Researcher: The target is an HTH arsR-type domain-containing protein from Alphaproteobacteria: MQKLFKALASEPRRRILSYLAAEPLTVGEIADNFEMTLPSISRHLALLKEAGLVREQKRGQYVLYSLAKERLADQLYEFLAPFCPDAQRITDERGRKGGRSKARALN

The starting binder is: DVVADARRFFRRAYRELERIVYLIFADPDALRYPEIVDQLRYIRDRARRYRRALLAEGALTPEESRRFRDNLEDNLEAVLDAA

Backbone model:
Amino acid sequence: MQKLFKALASEPRRRILSYLAAEPLTVGEIADNFEMTLPSISRHLALLKEAGLVREQKRGQYVLYSLAKERLADQLYEFLAPFCPDAQRITDERGRKGGRSKARALN
Amino acid sequence: DVVADARRFFRRAYRELERIVYLIFADPDALRYPEIVDQLRYIRDRARRYRRALLAEGALTPEESRRFRDNLEDNLEAVLDAA
């Protein structure tokens, strides 16, 4: 389920994103800016990753998080696919197929 | 033509939503700005009206209409409630 704006509804998650806008950070570095436990920060990062807003990069024994700015266009197209020719054209070109109502719009 | 009007609206809304997300990246307090909240509310309200009009015209199936409401309108509702 796409959850872009639901992920942005949480003030802690918006603050995490603003820290990542300045530079990639580990979970420990993010947690240094909060009065929250590492498991709580990790849960927020998992929700942000599920929403397509951050990505992980392994750096030795730790994971570096960064903004996934390049994925924002694709995330927004999901909201608009029934109304946006570009979103449907991109979908068709990638072979994700038109298993949607468009493929069923026979009658 | 309501289909053409809806497509023009959603293309503009897409650009505005992207701009607002980038603004939130730079400033997590952006959702406290009345002009940002007003723009999100406008997009939600117009999207709801276009979805209902397209459903009535047969340009959306009931399932497409429910999926769109659940994905876009409810997402915007969640962020507006937090604002």

Where do they meet?

Modeller: Mainly the binder's first and third helices cover a hydrophobic surface formed by the target's Phe5, Leu8, Leu72, Leu76, Phe79, Leu80 and Phe83, with its Arg14 to one side. All structures and outcomes here are computed, and none has been checked by experiment.

Researcher: What does V21F do? Binder Val21 sits in the first helix, against target Phe5, Leu8 and Leu72.

Modeller: Predicted affinity falls sharply, and no reliable pose emerges. The ring is probably too large for the space among those side chains.

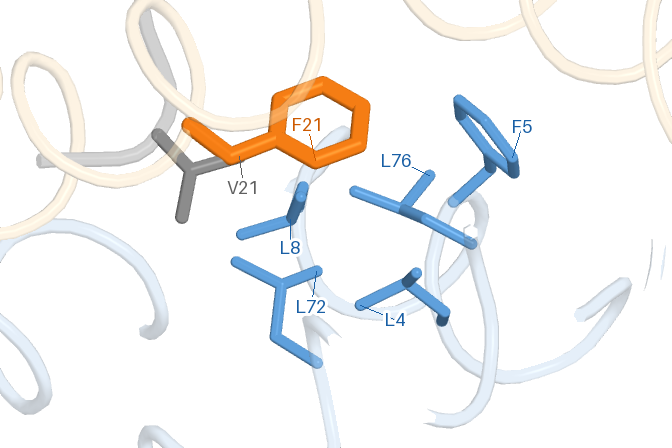
V21F near target Phe5, Leu8 and Leu72, with the old side chain gray, the new one orange and target residues blue. In every panel, a dashed line is a polar contact in that particular model; the text counts only contacts that most of the models share.

Researcher: And V21N/S65N? That replaces the same valine, plus a third-helix serine with no lasting target contact.

Modeller: The pair is predicted to bind much more weakly, with no dependable placement. Burying a polar amide among hydrophobic groups is a plausible cause, though S65N may contribute.

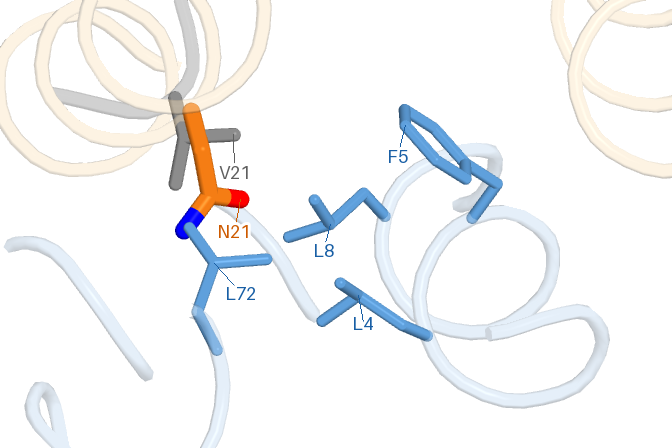
V21N beside target Phe5, Leu8 and Leu72.

Researcher: Asn75, in the binder's third helix, lies against target Phe5 and Lys6 and hydrogen-bonds to their backbone. What about N75L?

Modeller: The modelled interface deteriorates badly, leaving the pose uncertain. Leucine is similar in size but cannot make those hydrogen bonds, which may be why.

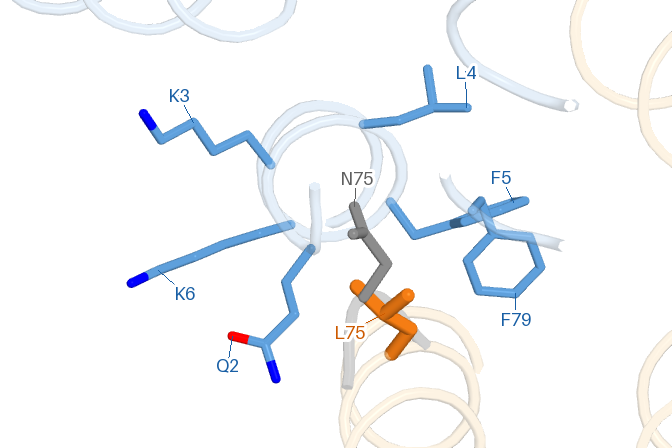
N75L near target Phe5 and Lys6.

Researcher: In the same helix, binder Leu72 touches target Phe79. How does L72V fare?

Modeller: It is predicted to bind more tightly and becomes the working design. Valine keeps Phe79 and adds target Leu80, so the shorter side chain may let the helices settle closer.

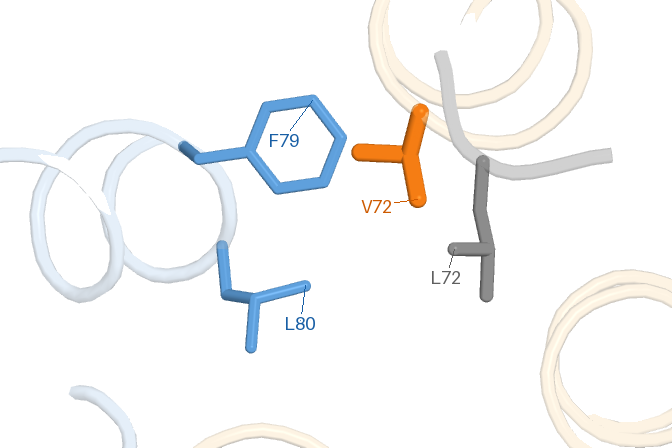
L72V with target Phe79 and Leu80.

Researcher: Next is Y14A/F68I. The binder's first-helix Tyr14 contacts target Ala73, Leu76, Tyr77 and Leu80 and hydrogen-bonds to the Ala73 backbone. Its third-helix Phe68 touches target Phe83.

Modeller: Predicted affinity is lower. Alanine retains only target Leu76, while isoleucine meets Pro82 and Phe83. Losing the tyrosine's broad coverage seems costly, but this step cannot separate the replacements.

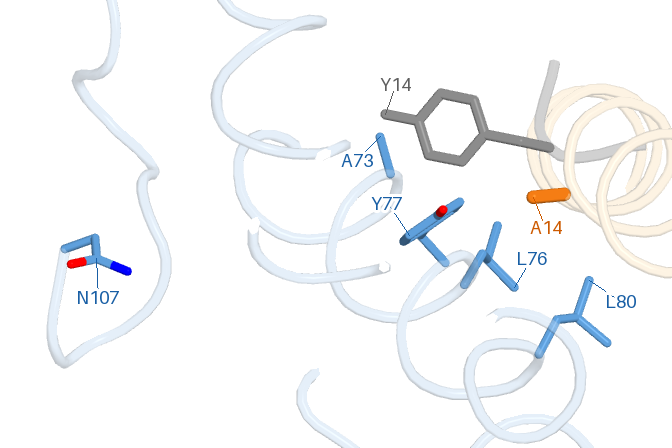
Y14A near target Ala73, Leu76, Tyr77 and Leu80.

Researcher: Then what does Y14A do alone, starting from those same tyrosine contacts?

Modeller: It too is predicted to weaken binding. Alanine only grazes target Leu76, Tyr77 and Leu80, and the hydrogen bond is gone. A methyl group apparently cannot cover what the ring does.

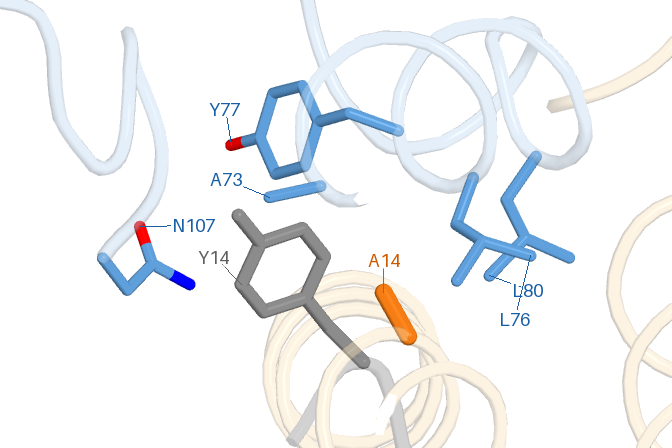
Y14A alone, with target Ala73, Leu76, Tyr77 and Leu80.

Researcher: Binder Ala82, at the end of the third helix, rests on target Ala9. What about A82S?

Modeller: Predicted affinity is essentially unchanged, so the working design stays. Serine keeps Ala9 and hydrogen-bonds to target Arg14 through both backbone and side chain. Contacts lost by binder Tyr14, Glu18 and Tyr22 may offset that gain.

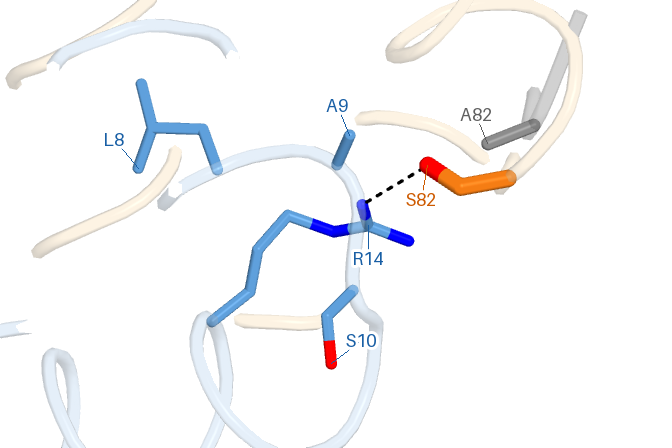
A82S beside target Ala9 and Arg14.

Researcher: And L76N, where the binder's third-helix leucine meets target Phe5?

Modeller: The modelled interface deteriorates severely, and no convincing pose remains. An amide is probably a poor substitute for hydrocarbon against that aromatic ring.

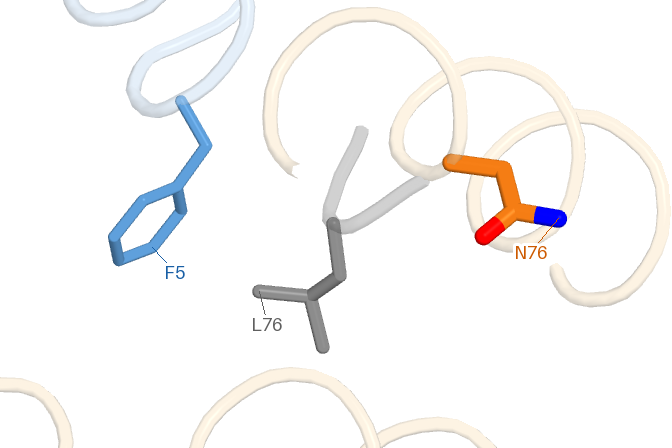
L76N near target Phe5, with the variant laid onto the earlier design's pose.

Researcher: Binder Arg11, in the first helix, has no persistent target contact in the working design. Does R11Q matter?

Modeller: Predicted affinity barely moves, and the replacement is left behind. Glutamine touches target Pro85, and binder Asn71 gains a hydrogen bond to the backbone of target Gln2, but these seem to add little.

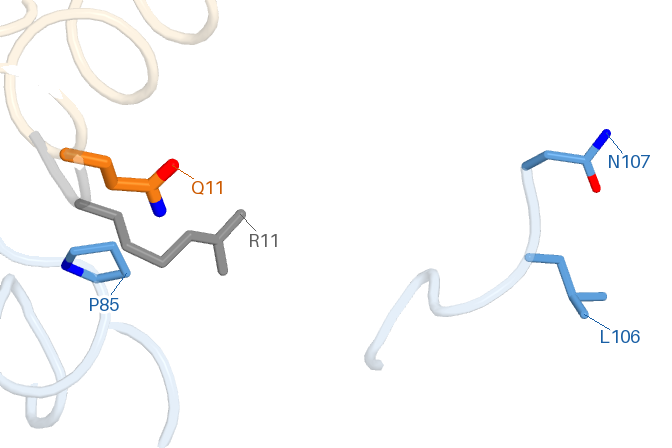
R11Q near target Pro85.

Researcher: What of R67K? That arginine, in the binder's third helix, also lacks a stable contact.

Modeller: The modelled interface is about as good as before, so arginine stays. Lysine keeps the charge and likewise finds no partner.

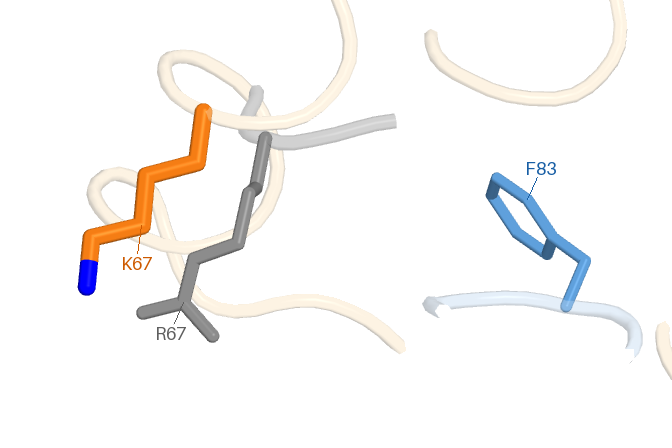
R67K, with target Phe83 drawn.

Researcher: Now F10A/A82S. The binder's first-helix Phe10 only brushes target Leu80, and its Ala82 rests on target Ala9.

Modeller: Predicted affinity rises, and both replacements join the working design. Serine again bonds to target Arg14. Binder Ala10, Phe9 and Ala47 now touch target Phe83, and binder Ala13 reaches target Leu80. Since A82S alone makes little difference, removing the ring probably permits closer packing, although F10A may need the serine alongside it.

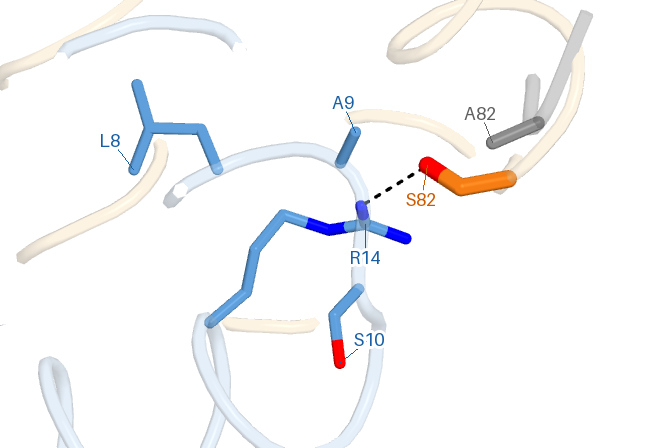
A82S, one of this step's replacements, with target Ala9 and Arg14.

Researcher: What about L17R/F68H? The binder's first-helix Leu17 contacts target Phe5, Phe79 and Leu80, and its Phe68 now touches target Pro82.

Modeller: This variant is predicted to bind far more weakly, and its pose is unreliable. Putting a charge into that hydrophobic cluster is the likelier cause, but the histidine's share is unknown.

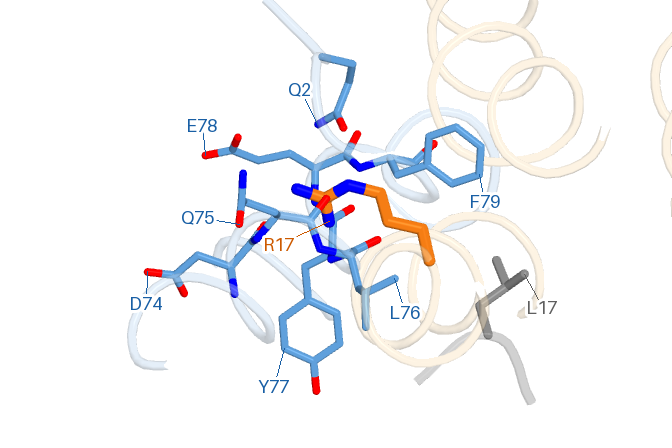
L17R near target Leu76, Tyr77 and Phe79, with the variant laid onto the earlier design's pose.

Researcher: Binder Ser82 touches target Ala9 and hydrogen-bonds to target Arg14. How does S82D compare?

Modeller: Predicted affinity falls. Aspartate keeps Ala9 and forms a salt bridge with Arg14, but the serine's hydrogen bonds go, and binder Ala10 loses target Phe83. The ion pair may not repay the cost of stripping water from a carboxylate.

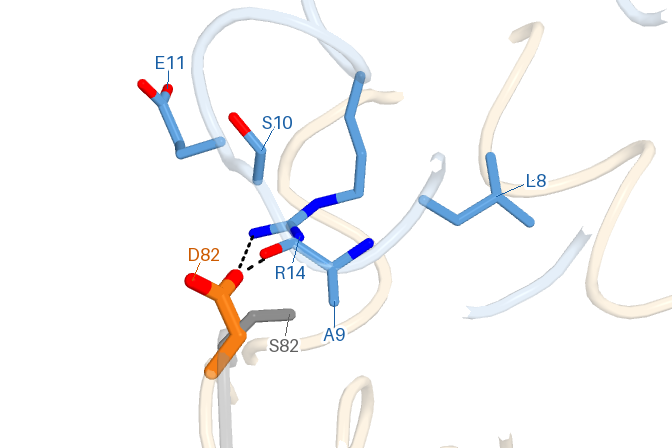
S82D with target Ala9, Glu11 and Arg14.

Researcher: And L17G, at the binder leucine that meets target Phe5, Phe79 and Leu80?

Modeller: It is predicted to weaken binding greatly. Glycine holds no contact, the pose shifts, and binder Ala13, Val21 and Tyr22 each lose a partner. It probably leaves a cavity and may loosen the helix. As with arginine, a well-fitted hydrophobic side chain is missing.

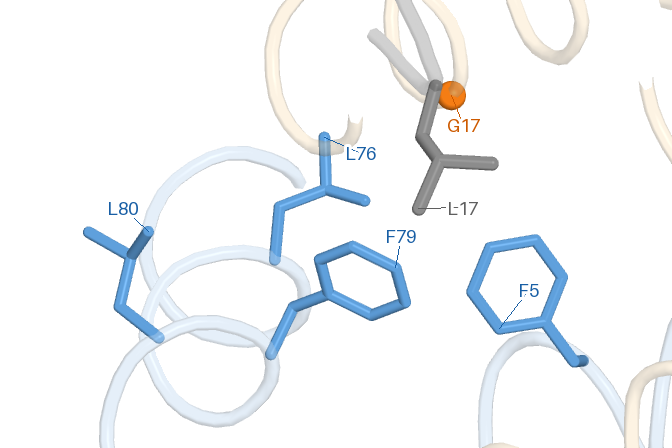
L17G among target Phe5, Phe79 and Leu80.

Researcher: Next is Y22M/A59I. The binder's first-helix Tyr22 lies against target Lys69 and Leu72, while its loop residue Ala59 has no regular contact.

Modeller: Predicted affinity is much the same, and neither replacement is kept. Methionine retains only Lys69 and isoleucine picks up target Pro85, so loss and gain may cancel.

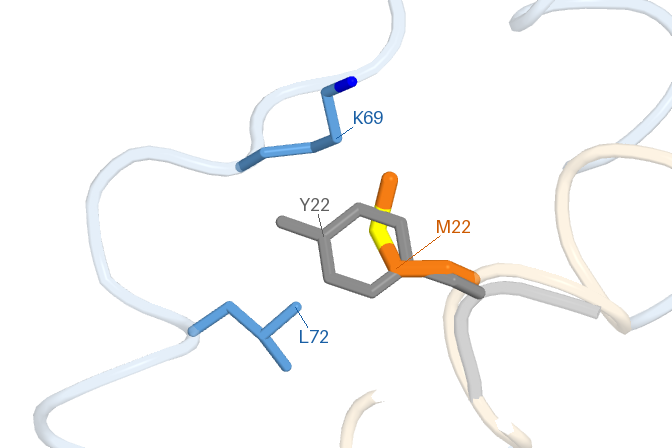
Y22M near target Lys69 and Leu72.

Researcher: What does A83V do? The binder's terminal alanine hardly reaches target Arg14.

Modeller: The modelled interface deteriorates. Valine makes no lasting contact, and neighbouring Ser82 loses both hydrogen bonds to target Arg14. The branched side chain may disturb how the chain end sits.

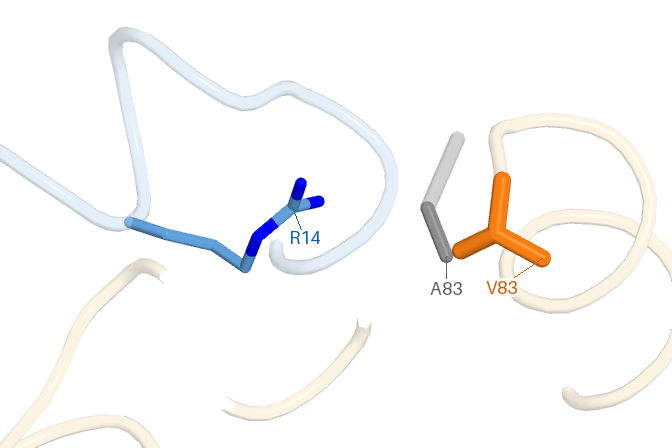
A83V near target Arg14.

Researcher: Which design comes out best overall?

Modeller: The one carrying F10A/L72V/A82S. It is predicted to bind much more tightly than the start, with a confidently modelled interface. Its sequence is: DVVADARRFARRAYRELERIVYLIFADPDALRYPEIVDQLRYIRDRARRYRRALLAEGALTPEESRRFRDNVEDNLEAVLDSA

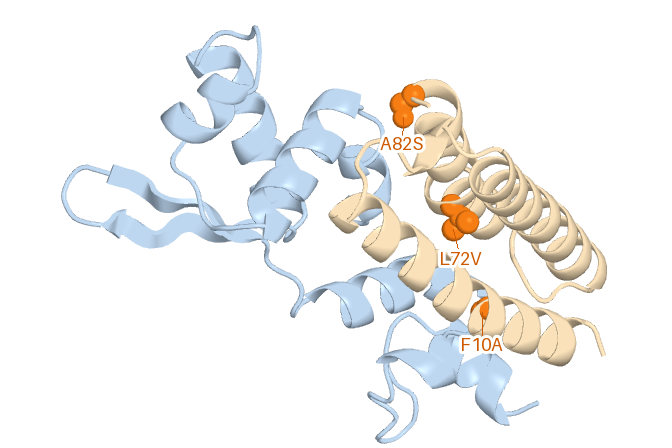
The final complex, with the target pale blue, the binder pale orange and side chains that differ from the start as orange spheres.

Researcher: So what does this target want from a binder?

Modeller: The predictions favor closely fitted hydrophobic side chains around target Phe5 and Phe79: leucine at binder positions 17 and 76, and valine at 21 and 72. They favor tyrosine at binder position 14, covering target Leu76 and Tyr77, and asparagine over leucine at 75, although its contacts vary between models. Alanine at binder position 10, facing target Phe83, is favored together with serine at 82, which bonds to target Arg14.

Binder positions 11 and 67 tolerate the polar swaps tried. The predictions argue against cavities, oversized rings and polar or charged groups in the hydrophobic centre, and against aspartate at 82 or valine at 83 beside the target's Arg14.